Client: Which surface of the target does this binder cover?

Consultant: A patch made of a helix near the N-terminus, the loop after it, and a later helix with its adjoining loop. The target is a thioesterase domain-containing protein from Bacteroidota, and the 74-residue minibinder meets it with a helix and a neighboring strand. Every structure and binding outcome here is a computational prediction, not a measurement.

Client: These are the starting sequences.

Target: MQEKTTKIIEGIKAVIGKEEQLSPSPFMNWLKPVAVAAEYGSLTFEYKIREEMTNPMGHLHGGVIAGIIDDIMGATVYSLEKSSYFVTVNLSVDYFAPAVLGDVIHATTKVVKEGKTVINVGCELWLPAKKRLLAKASSNLMRLH

Binder: SVEIEPIDALGRRHLVVLRREGDRFRARLLLLPEGSTATRPSPADRVLVEFVTRNEDAARAFYLMAVQMLRQLA

This is the structural model for those sequences.
């Protein structure tokens, strides 16, 4: 069987492991993701934790975690190349463990439901070197128009 | 070669442009002057974001991502 794909997904695959700019988003450019995997309904991006992403204790800020998750979820929906536009209507994040300055983390999304009106996306944030789940999230995106 | 997608968003004409320049690819997001309906870039257009790479697939992904993002604002 042929796996579904899009031109955006194929473009992301072509730059796996490379520090290429993936979108015009200034926030994504600030995060500096590196693509690790891409397929229809699932992206994995890698992030290196920088000093400006941490609190004074050197821990990755919970707001940056939420920002990473929201950003890759948006990229995931864009990569489906829907003819209708979808906007985030909620983001729920469960925080389980810290990450620190210098850590390399992975965010992996999965489209759970691709409906005509609602797309539901899950995301897990991992510290792969320690096999540690940092956060888990869910979001609904609603068709706009 | 050049690909251009005109999109009206937030009351202004934008152009998303992907241009092959020898061994490089240039992708740009342009904001046109108020009231413009142009479908081609000009020097008066404001460059909001520009990305240059030798990787055609990366440039195309950037271009398509930009188009999808702007259509959300249309």
């Amino acid at each position: 069987m042929q796996e579904k794909t899009t031109k955006i997904i194929e473009g992301i695959k072509a730059v796996i492991g490379k520090e290429e700019q993936l979108s015009p988003s200034p926030f994504m450019n600030w995060l500096k993701p590196v693509a690790v995997a891409a397929e229809y309904g699932s992206l994995t991006f890698e992030y290196k934790i920088r000093e400006e992403m941490t609190n004074p204790m050197g821990h990755l800020h919970g707001g940056v975690i939420a920002g990473i998750i929201d950003d890759i979820m948006g990229a995931t929906v864009y990569s489906l190349e829907k003819s209708s536009y979808f906007v985030t209507v909620n983001l729920s994040v469960d925080y389980f463990a810290p990450a620190v300055l210098g850590d390399v983390i992975h965010a992996t999304t999965k489209v759970v439901k691709e409906g005509k009106t609602v797309i539901n996306v899950g995301c897990e944030l991992w510290l792969p070197a320690k096999k540690r789940l940092l956060a888990k999230a869910s979001s609904n995106l609603m068709r706009l128009h | 070669s050049v690909e251009i997608e005109p999109i009206d968003a937030l009351g202004r004409r934008h152009l998303v442009v992907l241009r092959r320049e020898g061994d490089r690819f240039r992708a740009r997001l342009l904001l046109l002057p108020e009231g413009s309906t142009a479908t081609r870039p000009s020097p008066a257009d404001r460059v909001l974001v520009e990305f240059v790479t030798r990787n055609e697939d990366a440039a195309r992904a950037f271009y398509l991502m930009a188009v999808q993002m702007l259509r959300q604002l249309a």

How do they fit together?

Consultant: The binder's strand runs along the target loop from Glu20 to Pro24. Its helix covers that loop too, while reaching target Lys7, Ile8, Gly11 and Ala14 on one helix and Tyr78 on the other. All swaps are in the binder, each made on the current lead, meaning the best design so far.

Client: What is predicted for Ala61Ile with Ala66Phe?

Consultant: Decline. Binder Ala61 rests against target Gly11, and binder Ala66 against target Pro24. With both enlarged, the binder has no reliable placement. Crowding is plausible, but neither swap can be singled out.

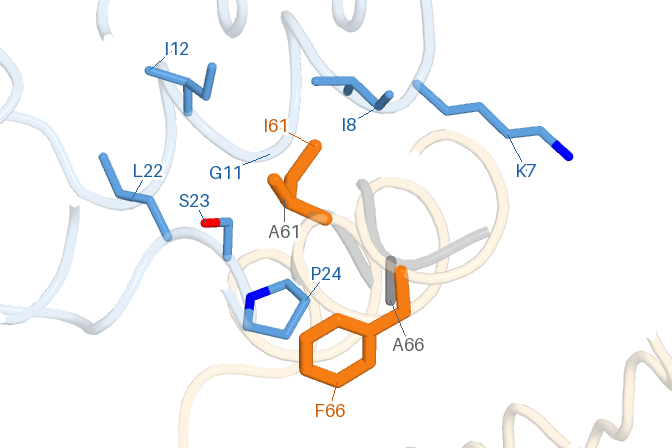
Ala61Ile and Ala66Phe overlaid on the earlier pose near target Gly11 and Pro24, with old side chains gray, new ones orange and target residues blue. Only one of the repeated predictions is pictured each time, with dashes for its possible hydrogen bonds; the description keeps to bonds found in a majority of the models.

Client: Is Met69Ala a gain-of-affinity swap?

Consultant: No, it reduces predicted affinity. Binder Met69 spans target Pro24, Ser25 and Tyr78. The variant's position is uncertain, but alanine is presumably too short to bridge that loop and helix.

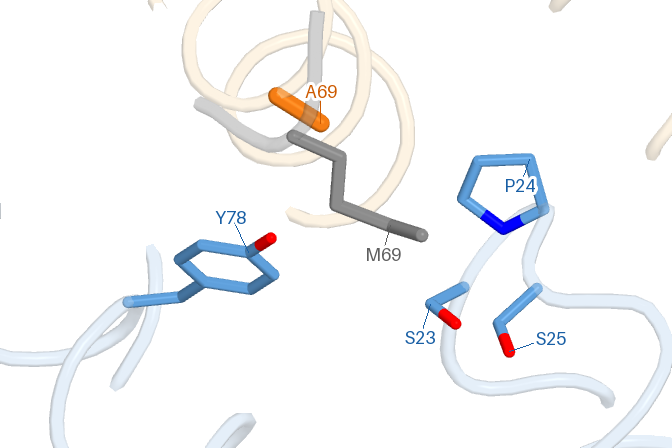
Met69Ala beside target Pro24, Ser25 and Tyr78.

Client: Does Asp57Ser strengthen binding?

Consultant: No, modelled binding stays about the same. Binder Asp57 lies against target Ala14, whereas serine only grazes target Gly11 and Ala14. Binder Asn55 also loses its hydrogen bond to the backbone of target Ala14. These contacts seem to matter little, and the swap is not kept.

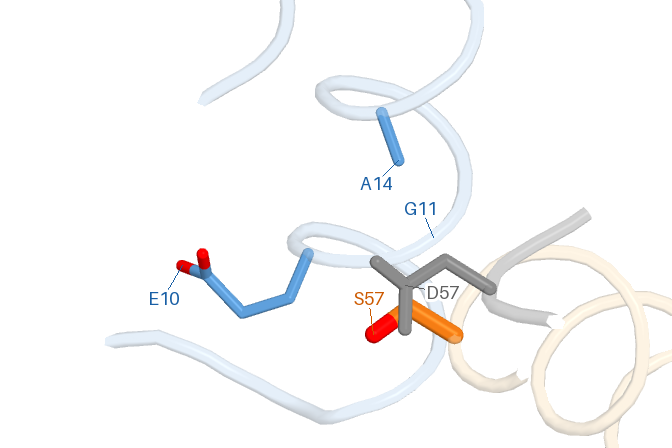
Asp57Ser near target Glu10, Gly11 and Ala14.

Client: Give me a verdict on the expected effect of Gln68Val with Met69Tyr.

Consultant: Decline. Binder Gln68 and Met69 both lean on target Tyr78, and no trustworthy arrangement emerges once they are replaced. A short branched side chain and a rigid ring may follow that surface less well than two flexible chains.

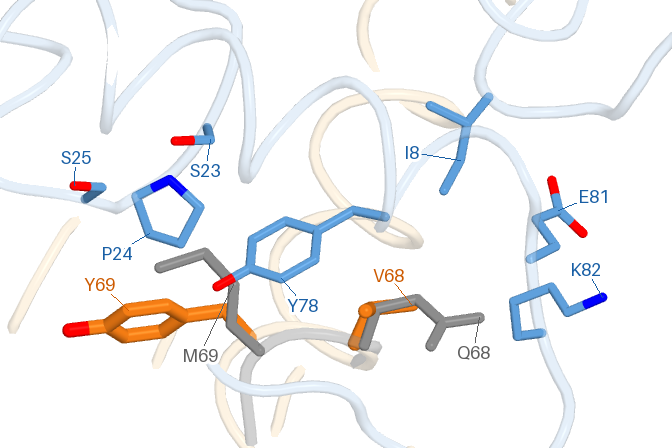
Gln68Val and Met69Tyr with target Ile8, Pro24 and Tyr78.

Client: Does pairing Asn55Tyr with Met65Arg gain affinity?

Consultant: No, computed affinity falls. Binder Asn55 hydrogen-bonds to the backbone of target Ala14, while binder Met65 sits against target Ser23 and Tyr78. Burying arginine's charge could be costly, though with two swaps and no dependable structure, that is conjecture.

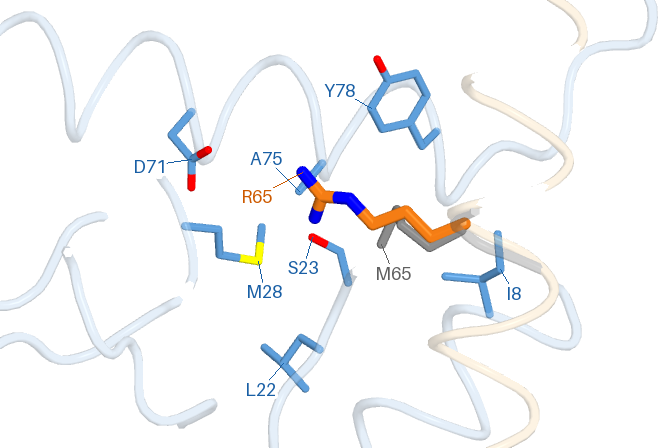
Met65Arg overlaid on the earlier pose among target Ile8, Ser23 and Tyr78.

Client: Do Leu64Ala and Met65Trp together strengthen binding?

Consultant: No, binding is predicted to weaken. Binder Leu64 covers target Lys7 and Ile8, next to binder Met65 on target Ser23 and Tyr78. The new contacts are unresolved. Alanine may give up useful nonpolar surface, tryptophan may be too broad, or both.

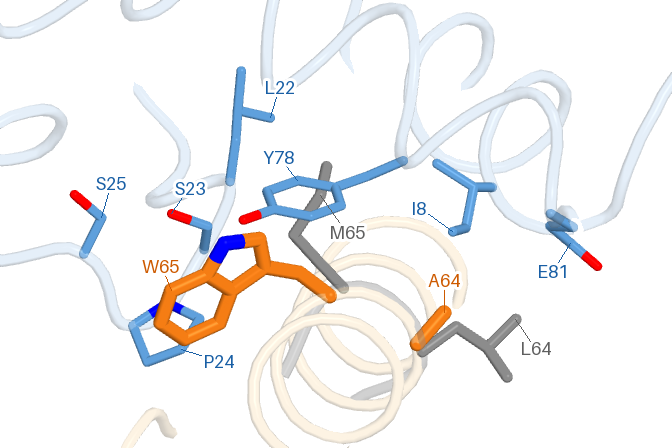
Leu64Ala and Met65Trp superimposed on the earlier pose near target Ile8, Ser23 and Tyr78.

Client: How would you sum up Val49Ile?

Consultant: Decline, by prediction. Binder Val49 touches target Pro24 from the strand. Isoleucine adds just one carbon, yet the binder no longer settles convincingly, which suggests little spare room there.

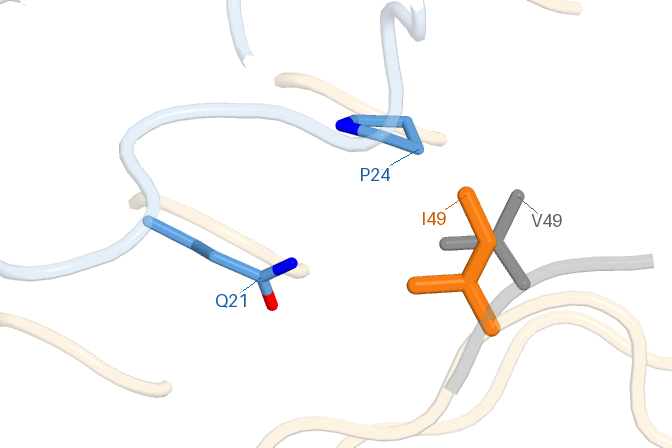
Val49Ile next to target Gln21 and Pro24.

Client: Is Ala61Gly with Met69Ser a gain-of-affinity step?

Consultant: No, expected affinity drops, so the starting design remains the current lead. The swaps remove a methyl group facing target Gly11 and shorten the chain reaching target Pro24, Ser25 and Tyr78. Lost packing is a reasonable guess, with no firm structure to confirm it.

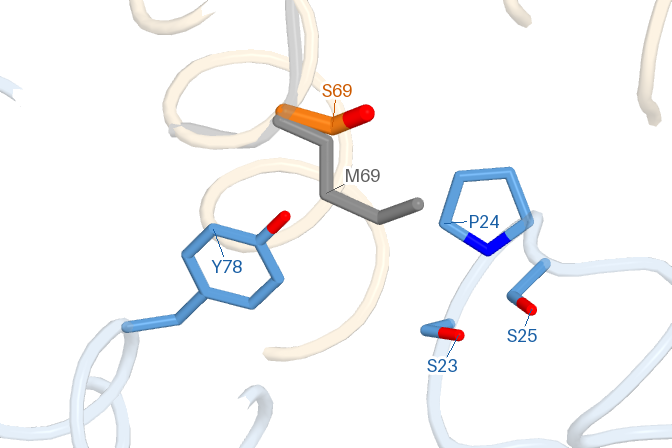
Met69Ser overlaid on the earlier pose beside target Pro24, Ser25 and Tyr78.

Client: Does Ala61Leu strengthen binding?

Consultant: Yes, predicted binding is far stronger, and this becomes the current lead. Where alanine meets only target Gly11, leucine also reaches target Ile12 and Leu22. It appears to fill a hydrophobic recess between helix and loop, accessible because glycine has no side chain. Binder Met65 and Gln68 also gain contact with target Ile8, although binder Asn55 loses its hydrogen bond to target Ala14. The earlier isoleucine has the same size, but it branches differently and comes with Ala66Phe, so the two cannot be compared cleanly.

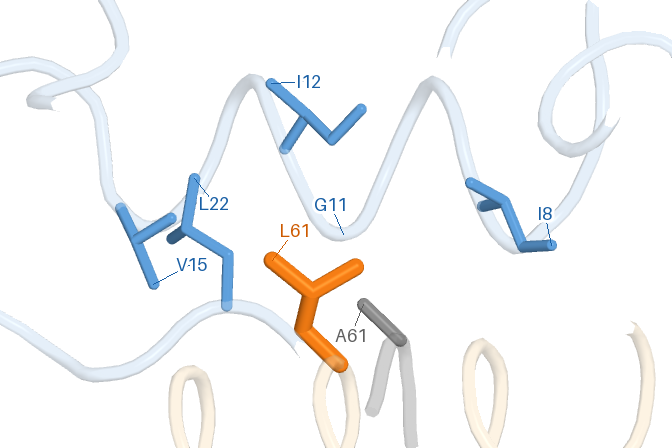
Ala61Leu among target Gly11, Ile12, Val15 and Leu22.

Client: What is the forecast for Phe51Lys with Gln68His?

Consultant: Decline. Binder Lys51 keeps phenylalanine's contact with target Gln21 and adds a salt bridge to target Glu20. Binder His68 retains target Ile8 and Glu81, but both it and binder Met65 lose target Tyr78. That lost packing may outweigh the new charge pair, though the swaps are not separated.

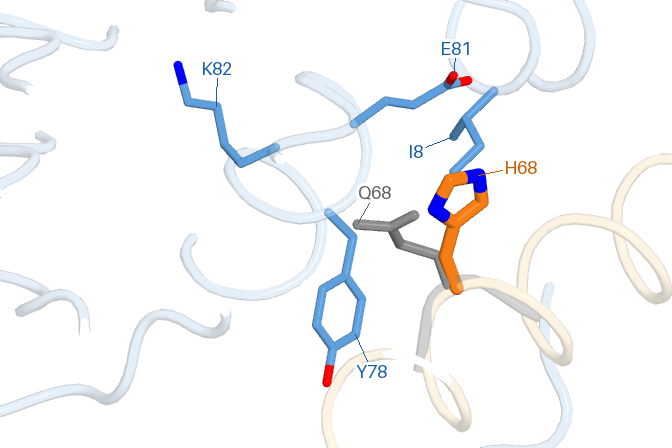
Gln68His with target Ile8, Tyr78, Glu81 and Lys82.

Client: Is Asn55Asp a gain-of-affinity swap?

Consultant: Yes, computed affinity improves, and it joins Leu61 in the current lead. In the binder's loop, Asn55 only brushes target Lys18 and Glu20. Aspartate, similar in shape but negative, settles against target Lys18 and forms a salt bridge, and binder Asp57 pairs with that lysine too. The attraction apparently exceeds any repulsion from nearby target Glu20.

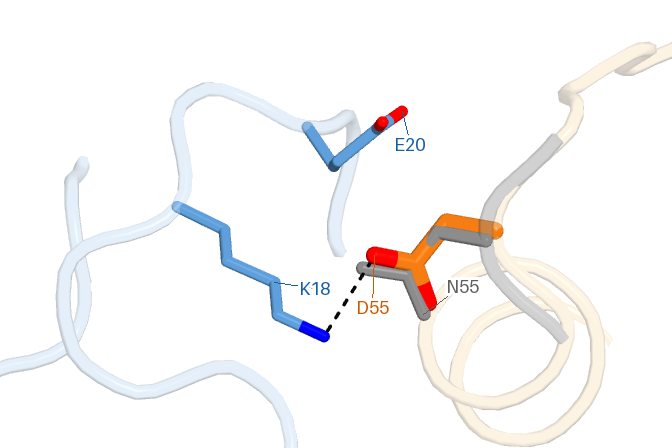
Asn55Asp near target Lys18 and Glu20.

Client: Does combining Leu64Gly with Met69Ser tighten binding?

Consultant: No, modelled binding gets far weaker. In the current lead, binder Leu64 contacts target Lys7, and binder Met69 contacts target Ser23, Pro24 and Tyr78. The variant cannot be placed with confidence. Both swaps strip away nonpolar surface, and glycine may also loosen the binder's helix.

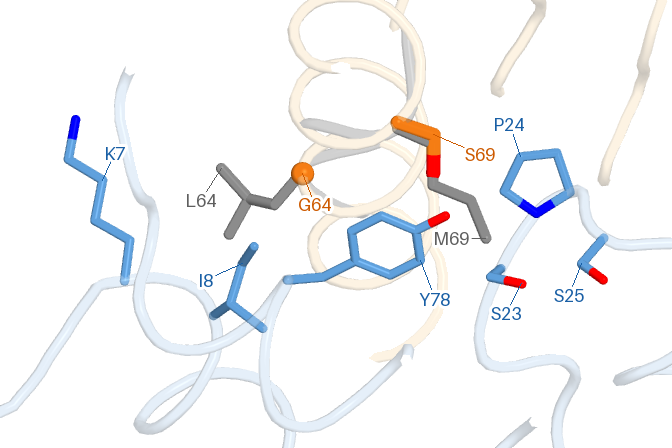
Leu64Gly and Met69Ser superimposed on the earlier pose near target Lys7, Pro24 and Tyr78.

Client: Describe the predicted consequence of Leu61Trp.

Consultant: Decline, and a large one. Leucine fits against target Gly11, Ile12 and Leu22, while tryptophan yields no credible complex. The recess probably has room for leucine but not for a rigid double ring.

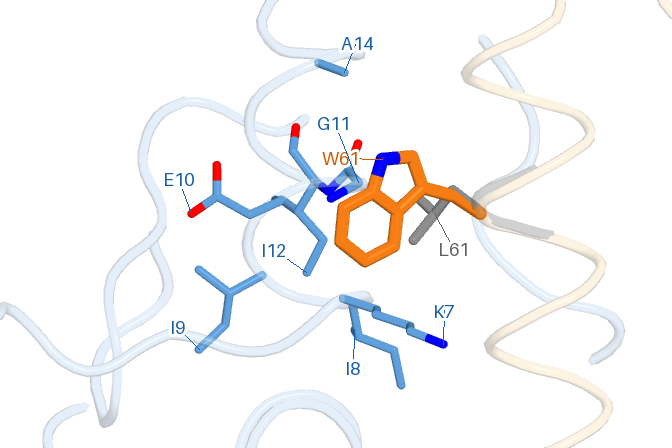
Leu61Trp overlaid on the earlier pose by target Ile8, Gly11 and Ile12.

Client: Does Phe51Thr bring a gain in affinity?

Consultant: No, predicted affinity is essentially unchanged, and the current lead stands. Binder Phe51 lies on target Gln21, which threonine scarcely reaches. The aromatic ring therefore seems dispensable.

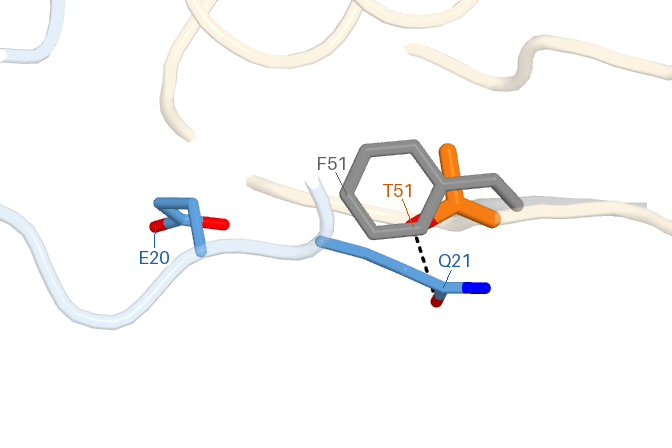
Phe51Thr beside target Glu20 and Gln21.

Client: Does Val49Gly together with Phe51Thr strengthen binding?

Consultant: Yes, it strengthens predicted binding, and both swaps enter the current lead. Binder Gly49 gives up most of valine's contact with target Pro24, and binder Leu29, on the adjacent strand, now meets that proline. Binder Thr51 rests on target Gln21, which gains a hydrogen bond to the backbone of binder Glu50. Binder Asp57 loses its salt bridge to target Lys18.

Since Phe51Thr alone changes little, the difference points to Val49Gly, perhaps because less bulk lets the strand approach the loop. Glycine is not tried alone, so it may need the threonine alongside it.

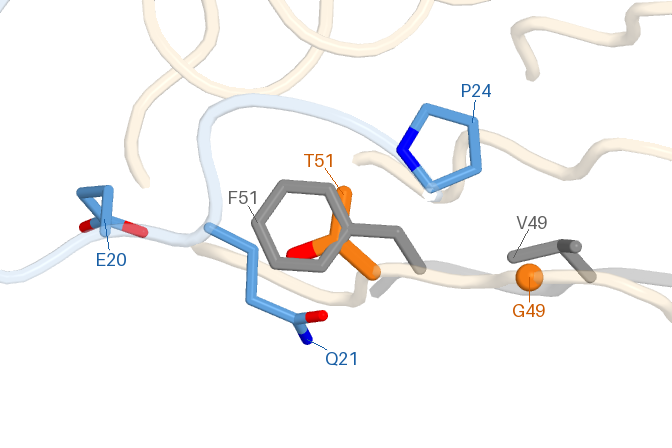
Val49Gly and Phe51Thr along target Glu20, Gln21 and Pro24.

Client: What verdict fits the prediction for Phe62Glu?

Consultant: Decline, by a wide margin. Binder Phe62 covers target Ser23 and Pro24, but glutamate keeps only the serine. Binder Thr51 trades its packing on target Gln21 for a hydrogen bond, binder Glu50 loses its backbone bond to that glutamine, and binder Met69 loses target Ser23. A carboxylate is probably a poor substitute for an aromatic face against proline, and the disturbance seems to spread along the loop.

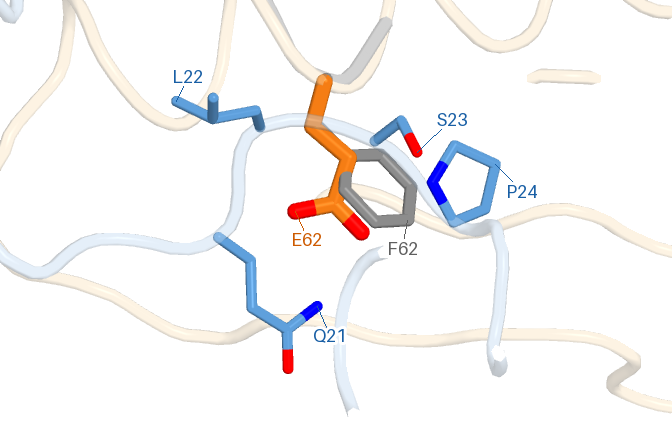
Phe62Glu with target Gln21, Ser23 and Pro24.

Client: Which design ranks highest overall?

Consultant: The one carrying Val49Gly, Phe51Thr, Asn55Asp and Ala61Leu. It is predicted to bind far better than the start, with a confidently modelled interface.

Its sequence is: SVEIEPIDALGRRHLVVLRREGDRFRARLLLLPEGSTATRPSPADRVLGETVTRDEDAARLFYLMAVQMLRQLA

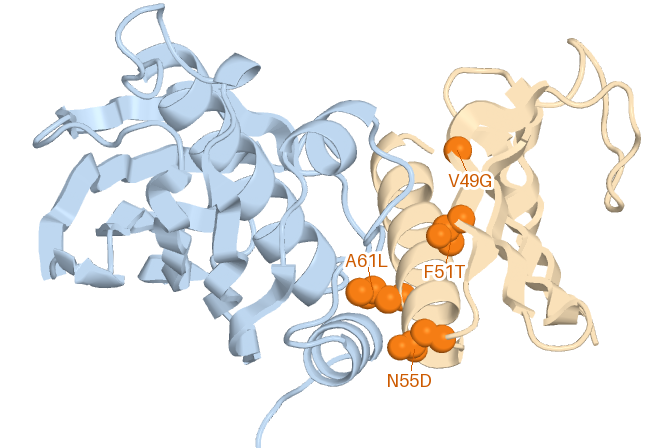
The whole final complex, with the target pale blue, the binder pale orange and side chains that differ from the start as orange spheres.

Client: So what does this target want from a binder?

Consultant: The predictions favor a well-fitted hydrophobic face on the binder's helix. That means leucine at 61 for target Gly11, Ile12 and Leu22, an aromatic ring at 62 over target Ser23 and Pro24, and a long, flexible methionine at 69 between that loop and target Tyr78. Binder Leu64, Met65, Ala66 and Gln68 look worth keeping, though their evidence comes only from paired swaps.

Beside that face, they favor a negative charge at binder position 55 for target Lys18, and small residues at binder positions 49 and 51 together, with the strand's backbone hydrogen-bonding to target Gln21. Binder position 57 looks more forgiving, at least in the starting design. On the binder, they argue against extra bulk at 49, tryptophan at 61, a negative charge at 62 and a short side chain at 69.